The target is an acetyltransferase from Bacillota.

Target sequence: MDNIYIEKYQNTDFRDIIALLVESFKSKFSQHQKLSNNDIENILYASWHLKADDPAYLHFVAKQYKKVVGVILIRCSKTENTNENIPIIWLCRRYGIYNVIMMYTKMIMLEDHKLNEGECYIEHIAVDGTCRGKGIGMLLLQHGEKALLDRGYTSYTLAVAGGNPAKHLYCRFGFEDIKKIKSPFKGYFVGESQWTIMQKAYNHE

Starting antibody Fv, numbered sequentially along each chain: VH: QVQLVQSGAEVKKPGASVKVSCKAFGYTSKRRLIHWVRQAPGQGLEWVGWILTEEGLTRYAQKFQGRVTMTRDTSISTAYMELSRLRSDDTAVYYCARFYFRGKTLLASWGQGTMVTVSS VL: DIQMTQSPSSVSASVGDRVTIACQASQYIDNFLNWYQQRPGKAPQLLIYAADKLQSGVPSRFSGSGSGTDFTLTINSLQPEDFATYYCQQRGEAPWTFGGGTKLEIK

The predicted pose of the binder on its target:
């Protein structure tokens, strides 16, 4: 793990995070559309507002030699999101209305979890494919755990697609299955219809 | 009801160490977050850190980093806080505390406090 | 570290009075603020969490308000058991930090 370190997300990391997420989740973004990775990155860059100082989130990046090699985004409260600066007309002209609508539908489908009291939900976690097997996912989960516990939250929740080998990591960290969901809409839009909600809980009586 | 019972008062000389215990009674989960907070005589409250009992994971305030060690013995439901290289300004009542949910309501349990006096 | 400034440091009041205690954070902490009551010789007791939510068993004469950096604890119609020291505490970021306390005394 030499020269791998975790730090808080900064706004200057935004484009690197987008590139990592698009590469990590390419199959979900490519379902029923033929945008290049670069096109998907540009749409997300123009439409996604992810600020370092948003108190609803706990957001960490893993870096090696100053390169972003991992990310975890954790939502702990309802966001006050603004979409005032989204250039919808420009995006539709450049990429087509079908592709823009499809991308936004996928984003909505991937971010539909409703928080319970005291709950933090992992919106996404990703590790650079060339850096897998170095324990980066575990480090990201551990930093997220310390941060949510510092704030007094009592559960750590995620959704994992059926068959995703990352479930082994989550079990080793201490997540347990609490619910299985079948969603034909997610099957159509993001290519995965079976999902498992996993949770690690603290201070339950 | 969850109750936290702490060890008795301690008198120590500068440079010594003290280890305070906090035993939990009542119905318990496997993962408990125990906080330690101190209060010097006539002063306010100061957070020392926390320990997650199942995993032994700890978080310390920077002020105490290098001098405090938190441990636990899960077989007897007990958390420990050890403070080394004691100074006179470490004289305080040391509390353990636990915050937990029952349904949607947050509850808090505090230990009775352990007076640690550091004098030459 | 986030500093918590609590005012007043003491207040003298009579049974039946309304008392307001203020707490200001040096940085934005959303609603990650608790209020505690501490009687002499006793451990602190949680009154209010998340700035405005009463802990179980706390009388309705206590209320909390505020978000961001400015917070208030209000006690309506003081009772004899309310004479104690009150602390605010932020939990938005480690280390947890407390206000300096407000001692509520009988006039």
């Amino acid at each position: 793990m030499d020269n791998i370190y975790i730090e808080k997300y900064q706004n200057t990391d935004f484009r690197d995070i987008i590139a990592l997420l698009v590469e990590s989740f390419k199959s979900k973004f490519s379902q029923h559309q033929k945008l290049s990775n670069n096109d998907i990155e540009n749409i997300l860059y123009a439409s996604w507002h992810l600020k370092a100082d948003d108190p609803a989130y706990l957001h960490f990046v893993a870096k090696q030699y100053k390169k972003v090699v991992g990310v975890i985004l954790i939502r702990c409260s309802k966001t006050e999101n603004t979409n005032e600066n989204i250039p919808i007309i420009w995006l539709c002209r450049r990429y087509g209305i079908y592709n823009v609508i499809m991308m936004y539908t996928k984003m909505i489908m991937l971010e539909d979890h409703k928080l319970n009291e005291g709950e933090c939900y992992i919106e996404h976690i990703a590790v650079d494919g060339t850096c897998r097997g170095k324990g980066i996912g575990m480090l990201l989960l551990q930093h997220g755990e310390k941060a949510l516990l510092d704030r007094g939250y009592t559960s750590y929740t995620l959704a994992v697609a059926g068959g995703n080998p990352a479930k082994h990591l989550y079990c080793r960290f201490g997540f347990e299955d609490i619910k299985k969901i079948k969603s034909p809409f997610k099957g159509y839009f993001v290519g995965e219809s079976q999902w498992t909600i996993m949770q690690k809980a603290y201070n339950h009586e | 009801q969850v109750q936290l019972v702490q060890s008795g008062a301690e008198v120590k000389k500068p440079g010594a160490s003290v280890k305070v215990s906090c035993k939990a009674f009542g119905y318990t989960s496997k993962r408990r977050l125990i906080h330690w907070v101190r209060q010097a005589p006539g002063q306010g409250l100061e957070w020392v850190g926390w320990i997650l009992t199942e995993e032994g994971l700890t978080r310390y305030a920077q002020k105490f980093q290098g001098r405090v060690t938190m441990t636990r013995d899960t077989s007897i439901s007990t958390a420990y806080m050890e403070l080394s290289r004691l100074r006179s300004d470490d004289t305080a009542v040391y509390y353990c505390a636990r915050f937990y949910f029952r349904g949607k309501t947050l509850l808090a349990s505090w230990g009775q406090g352990t007076m640690v006096t550091v004098s030459s | 570290d986030i500093q918590m400034t609590q005012s007043p440091s003491s207040v003298s009041a009579s049974v039946g009075d309304r008392v307001t205690i203020a707490c200001q954070a040096s940085q934005y902490i959303d609603n990650f603020l608790n209020w505690y009551q501490q009687r002499p010789g006793k451990a602190p007791q949680l009154l209010i969490y998340a700035a405005d939510k009463l802990q179980s068993g706390v009388p309705s004469r206590f209320s909390g308000s505020g978000s961001g950096t400015d917070f208030t604890l209000t006690i309506n119609s003081l009772q004899p058991e309310d004479f104690a020291t009150y602390y605010c505490q932020q939990r938005g970021e480690a280390p947890w930090t407390f206000g300096g306390g407000t001692k509520l005394e009988i006039k």

However plausible, all the structures and binding effects here are computed predictions, not measurements.

## Mutant 1

Problem: Binder residues are marked H: (heavy) or L: (light), and target residues have no prefix. L:Ala94 rests against Asp150 in a target helix. What does L:A94R do?

Solution: Predicted binding is about unchanged, so the starting design remains the current lead. The arginine forms a salt bridge with Asp150, but H:Trp50 and H:Arg59 lose some packing against that helix, which may cancel the gain.

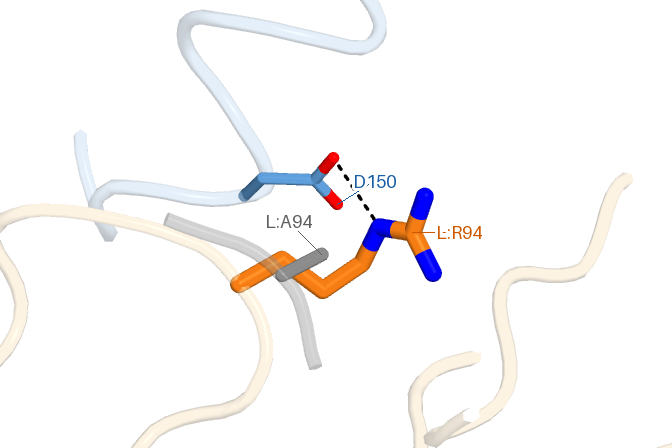
L:A94R beside Asp150, with the old side chain gray, the new one orange and the target blue. These views use one predicted model apiece and draw its polar contacts as dashes; the text goes by what most predictions agree on, which may be fewer bonds.

## Mutant 2

Problem: H:Leu33 touches Leu149 and hydrogen-bonds to Asn203 through its backbone, while L:Phe32 lies against Arg151 and Tyr153. How does H:L33K/L:F32W fare?

Solution: It is a far poorer predicted binder, and its position on the target is uncertain. A charge beside nonpolar Leu149 or an oversized ring could be responsible.

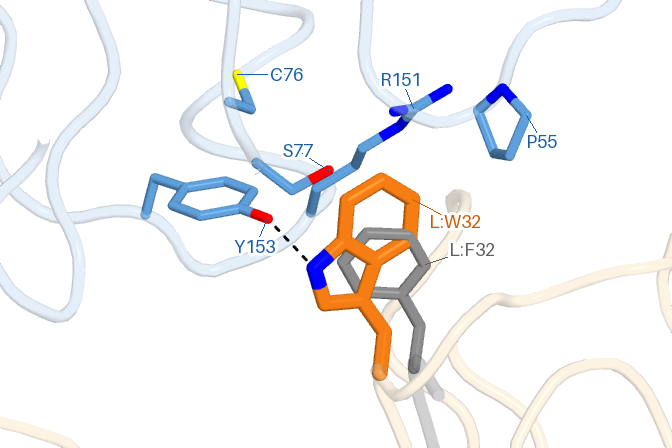
L:F32W with Pro55, Arg151 and Tyr153.

## Mutant 3

Problem: H:Thr28, in CDR-H1, only grazes Glu205 at the target's C-terminus. What follows from H:T28Y?

Solution: The mutant is predicted to bind more weakly. Tyrosine finds no lasting partner, and packing is lost between H:Ser29 and His204 and between L:Arg91 and Arg151. The bulky ring may unsettle its loop.

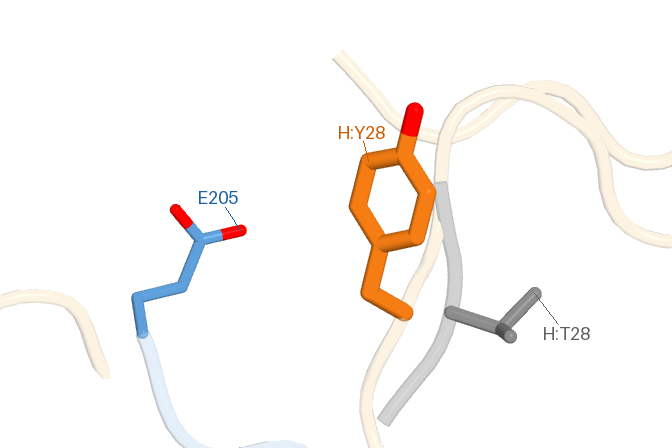
H:T28Y with Glu205.

## Mutant 4

Problem: H:Tyr100, in CDR-H3, contacts Asn203 and Glu205, and L:Phe32 contacts Arg151 and Tyr153. What is the effect of H:Y100R/L:F32Y?

Solution: The pair is computed to be favorable and becomes the current lead. H:Arg100 lies along Asn203 and His204 and makes a salt bridge with Glu205. L:Tyr32 keeps the ring's contacts and adds hydrogen bonds to Arg151 and the Pro55 backbone. Either set of polar contacts could explain the gain.

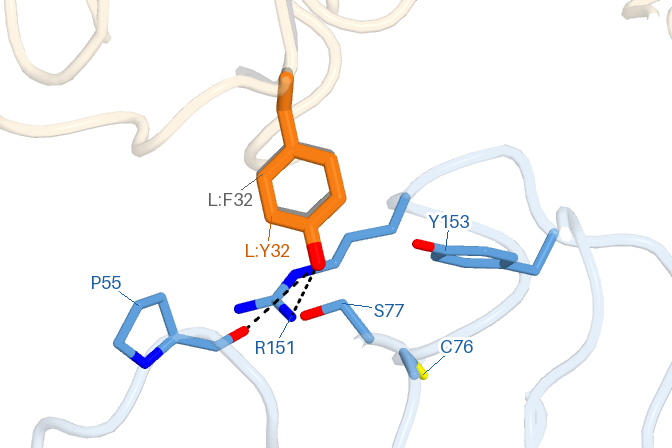
L:F32Y with Pro55, Arg151 and Tyr153.

## Mutant 5

Problem: L:Gly92, in CDR-L3, hydrogen-bonds to Arg151 through its backbone. What happens with L:G92F?

Solution: This mutant is predicted to bind more tightly and takes over as the current lead. The backbone bond persists, and the new ring settles against Arg151. Covering that long side chain apparently outweighs the loss of L:Tyr32's hydrogen bonds to Pro55 and Arg151. H:Ser29 also gains a backbone bond with His204.

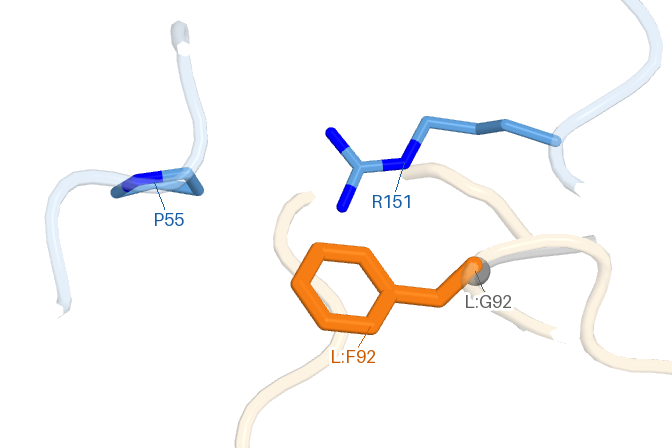
L:G92F with Pro55 and Arg151.

## Mutant 6

Problem: H:Arg100 and H:Arg102 both form salt bridges with Glu205, and the former also touches Asn203 and His204. How does H:R100D/H:R102K compare?

Solution: It is a poorer predicted binder. H:Asp100 still touches Asn203 and hydrogen-bonds to Thr154, but H:Lys102 scarcely reaches Glu205. Losing the salt bridges while placing an acid near the acidic terminus is the likely cost.

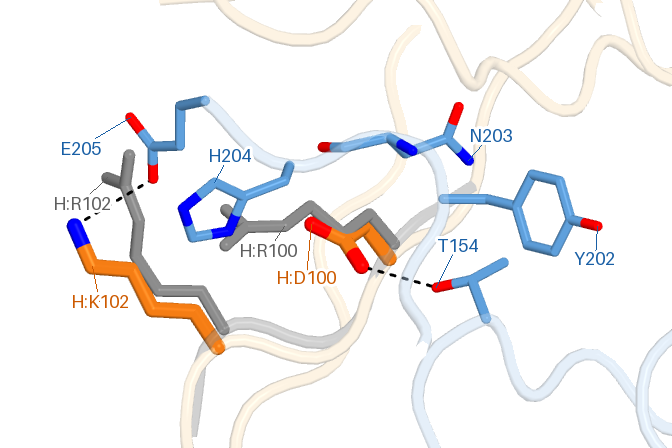
H:R100D/H:R102K with Thr154, Asn203, His204 and Glu205.

## Mutant 7

Problem: H:Leu52, in CDR-H2, sits against Leu149 and Tyr202, and L:Ala94 against Asp150. What does H:L52M/L:A94K do?

Solution: The edits are predicted to destabilize the complex. Methionine keeps leucine's partners and reaches Glu145, while lysine touches Asp150 without a salt bridge. H:Tyr27 and H:Thr28 lose contacts with the target's C-terminal tail, which may matter more, though neither edit can be singled out.

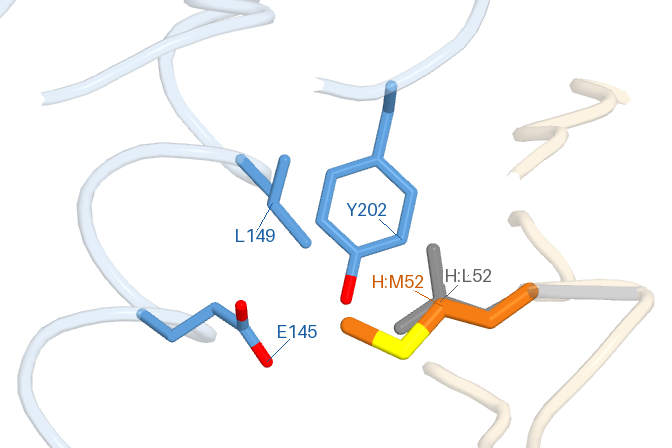
H:L52M with Glu145, Leu149 and Tyr202.

## Mutant 8

Problem: H:Lys104 touches Glu117, and L:Arg91 hydrogen-bonds to the Arg151 backbone. What comes of H:K104H/L:R91Q?

Solution: The pair is computed to be roughly neutral, and the current lead stays. Histidine still touches Glu117, and glutamine trades the hydrogen bond for packing against Arg151. Neither positive charge seems essential.

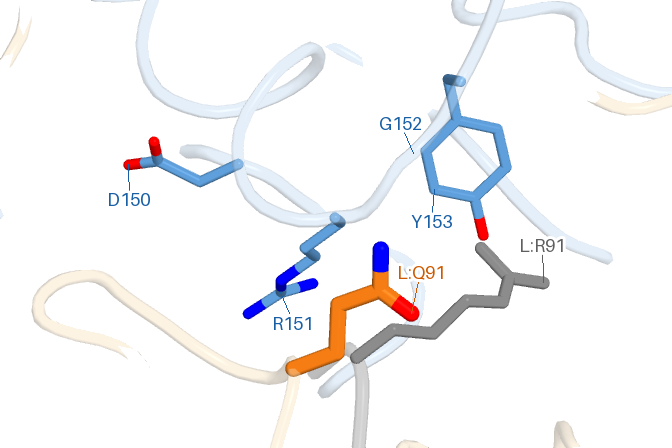
L:R91Q with Asp150, Arg151, Gly152 and Tyr153.

## Mutant 9

Problem: H:Arg31 stretches across Gly174, Lys200 and Tyr202, hydrogen-bonding to the backbones of Gly174 and Asn203. How does H:R31T fare?

Solution: Weaker binding is predicted. Threonine retains the Tyr202 contact and the backbone bond with Asn203, but appears too short to reach Gly174 or Lys200. H:Glu55 also loses its hold on Tyr202.

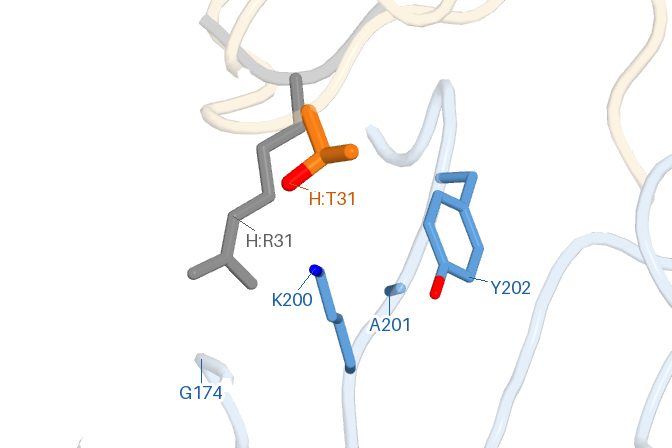
H:R31T with Gly174, Lys200 and Tyr202.

## Mutant 10

Problem: In CDR-L1, L:Asp30 touches Pro55, while L:Tyr32 lies against Arg151 and Tyr153 and hydrogen-bonds to the latter. What is the effect of L:D30W/L:Y32Q?

Solution: The change is computed to be unfavorable. Tryptophan merely keeps the Pro55 contact, and glutamine only brushes Tyr153. Losing the aromatic face of L:Tyr32 is a plausible cause, although the tryptophan may contribute.

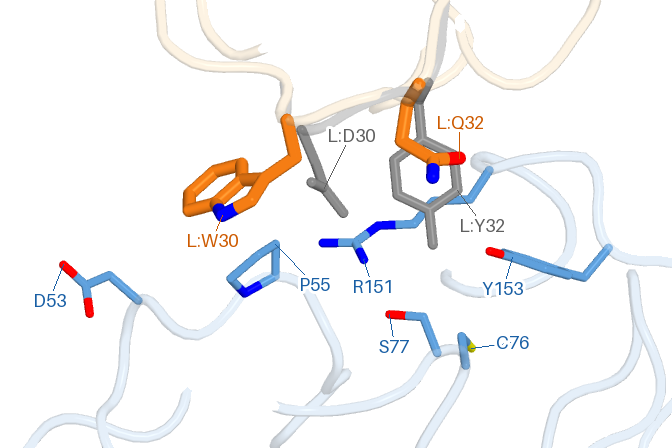
L:D30W/L:Y32Q with Pro55, Arg151 and Tyr153.

## Mutant 11

Problem: H:Arg32 lightly touches Tyr202 and Asn203, while H:Trp50 covers Lys146 and Leu149 and hydrogen-bonds to Asp150. What happens with H:R32L/H:W50V?

Solution: The mutant is predicted to bind much more weakly. H:Leu32 stays marginal, and H:Val50 makes no lasting contact. Valine has neither the indole's broad surface nor its hydrogen-bond donor, which probably matters here, but the edits are not tested separately.

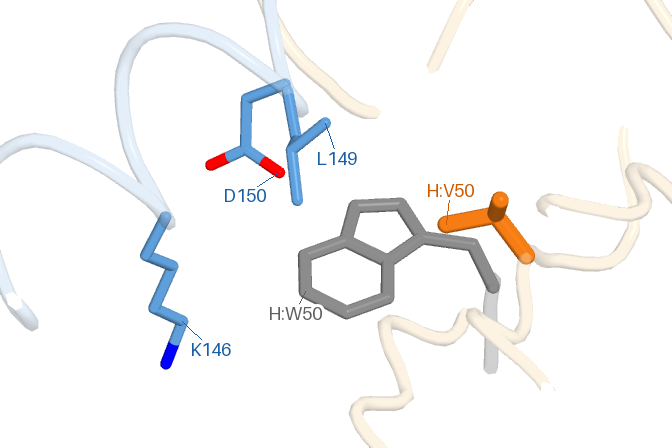
H:W50V with Lys146, Leu149 and Asp150.

## Mutant 12

Problem: The methyl group of L:Ala94 sits next to Asp150. What does L:A94D do?

Solution: This edit is predicted to destabilize the complex greatly. No reliable bound arrangement emerges, so new contacts cannot be read. Repulsion between neighboring carboxylates is the likely reason, consistent with the larger but positive arginine being tolerated.

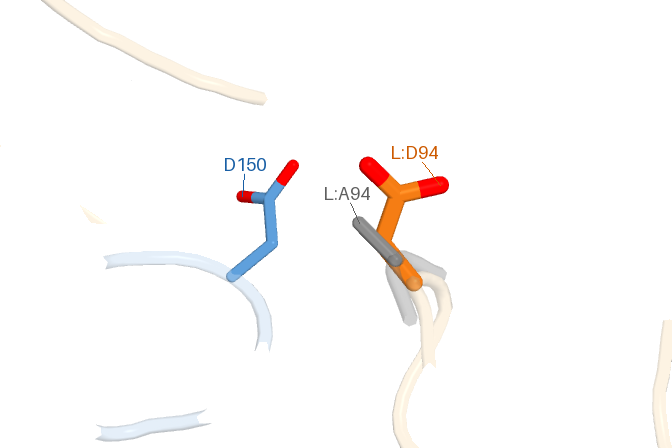
L:A94D with Asp150.

## Mutant 13

Problem: H:Leu52 contacts Leu149 and Tyr202, and H:Lys104 contacts Glu117. How does H:L52Y/H:K104L compare?

Solution: The result is a poorer predicted binder. H:Leu104 still touches Glu117, but H:Tyr52 keeps only Tyr202, and H:Tyr27 and H:Thr28 lose tail contacts. Leucine may fit this patch better than tyrosine or methionine, though each replacement comes with another edit.

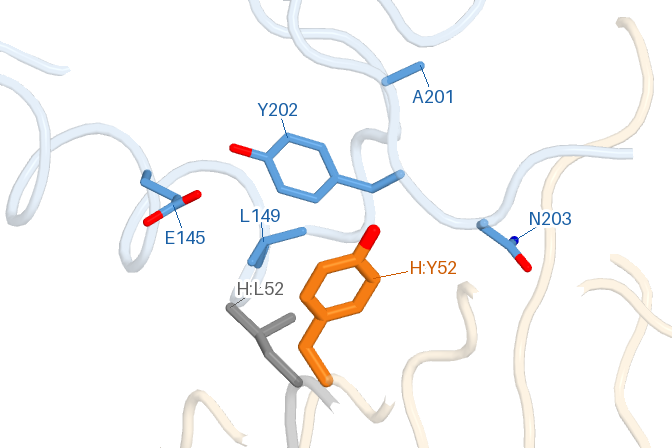
H:L52Y with Glu145, Leu149 and Tyr202.

## Mutant 14

Problem: H:Glu54 has no lasting target partner, while H:Arg100 touches Asn203 and His204 and pairs with Glu205. What comes of H:E54Y/H:R100Y?

Solution: Tighter binding is predicted, making this the current lead. H:Tyr54 also finds no stable contact, and the restored H:Tyr100 lies against Asn203 and His204 without the salt bridge. H:Arg31 lets go of Gly174. The contacts do not explain the gain.

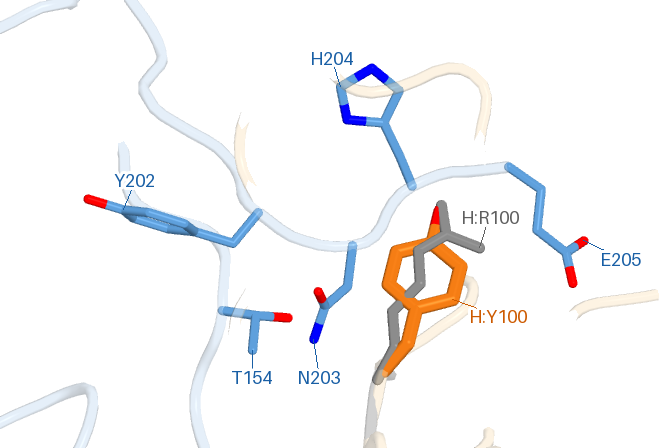
H:R100Y with Asn203, His204 and Glu205.

## Mutant 15

Problem: H:Ser29 nestles against Asn203 and His204, with backbone and side-chain hydrogen bonds to the latter. H:Gly103 skims Glu117 and Gly118. What is the effect of H:S29T/H:G103L?

Solution: The pair is computed to be unfavorable. Threonine touches His204 without the hydrogen bonds, leucine finds no steady partner, and H:Tyr27 and H:Thr28 lose tail contacts. The added methyl may crowd the tail, or replacing glycine may restrict CDR-H3.

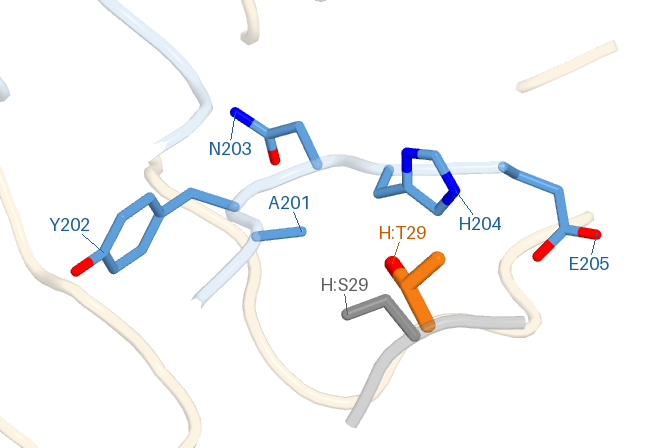
H:S29T with Asn203, His204 and Glu205.

## Mutant 16

Problem: H:Tyr27 touches and hydrogen-bonds to Asn203, while H:Leu107 just reaches Glu205. How does H:Y27F/H:L107R fare?

Solution: It is predicted to bind more weakly. Phenylalanine shifts to Glu205, arginine makes no lasting contact, and H:Thr28 and H:Ser29 lose hydrogen bonds to the tail. The tyrosine hydroxyl may help align CDR-H1, though its effect is not isolated.

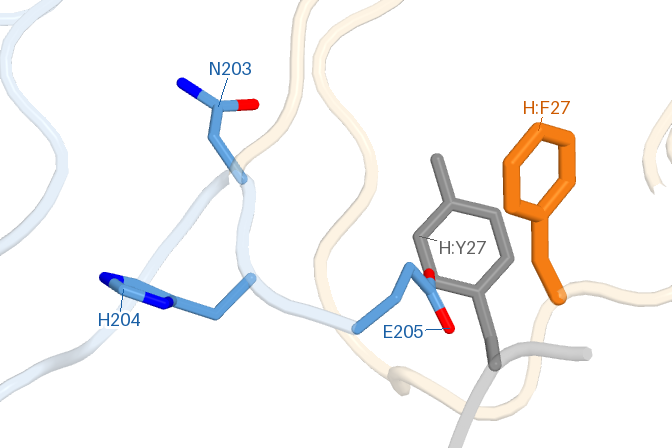
H:Y27F with Asn203, His204 and Glu205.

## The resulting design

Mutant 14 is the best overall and a far better predicted binder than the start. It carries H:E54Y/L:F32Y/L:G92F, with H:Tyr100 back as it began.

Final sequence: VH: QVQLVQSGAEVKKPGASVKVSCKAFGYTSKRRLIHWVRQAPGQGLEWVGWILTYEGLTRYAQKFQGRVTMTRDTSISTAYMELSRLRSDDTAVYYCARFYFRGKTLLASWGQGTMVTVSS VL: DIQMTQSPSSVSASVGDRVTIACQASQYIDNYLNWYQQRPGKAPQLLIYAADKLQSGVPSRFSGSGSGTDFTLTINSLQPEDFATYYCQQRFEAPWTFGGGTKLEIK

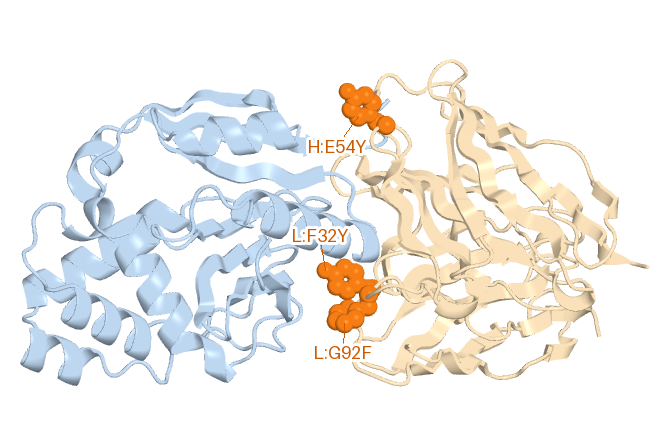
The final complex, with the target pale blue, the binder pale orange and side chains that differ from the start as orange spheres.

## What this target wants

Along the target's tail, Tyr202 to Glu205, the predictions favor hydroxyl-bearing H:Tyr27, H:Thr28 and H:Ser29, the long reach of H:Arg31, and backbone hydrogen bonds to Asn203. H:Arg98 and H:Arg102 supply positive charge for Glu205, while neutral H:Tyr100 can simply pack alongside.

At the helix, they favor the broad ring and hydrogen-bond donor of H:Trp50, nonpolar H:Leu33 and H:Leu52 against Leu149, and positive H:Arg59 beside Asp150. Aromatic L:Tyr32 and L:Phe92 suit the surface around Arg151, and L:G92F is the only predicted gain traced to a single edit.

The predictions argue against an acid in place of L:Ala94, a bulky ring at H:Thr28 and shortening H:Arg31. With less certainty, because the edits are paired, they also disfavor shrinking H:Trp50, putting a charge at H:Leu33, replacing L:Tyr32 with tryptophan or glutamine, and bringing an acid near Glu205.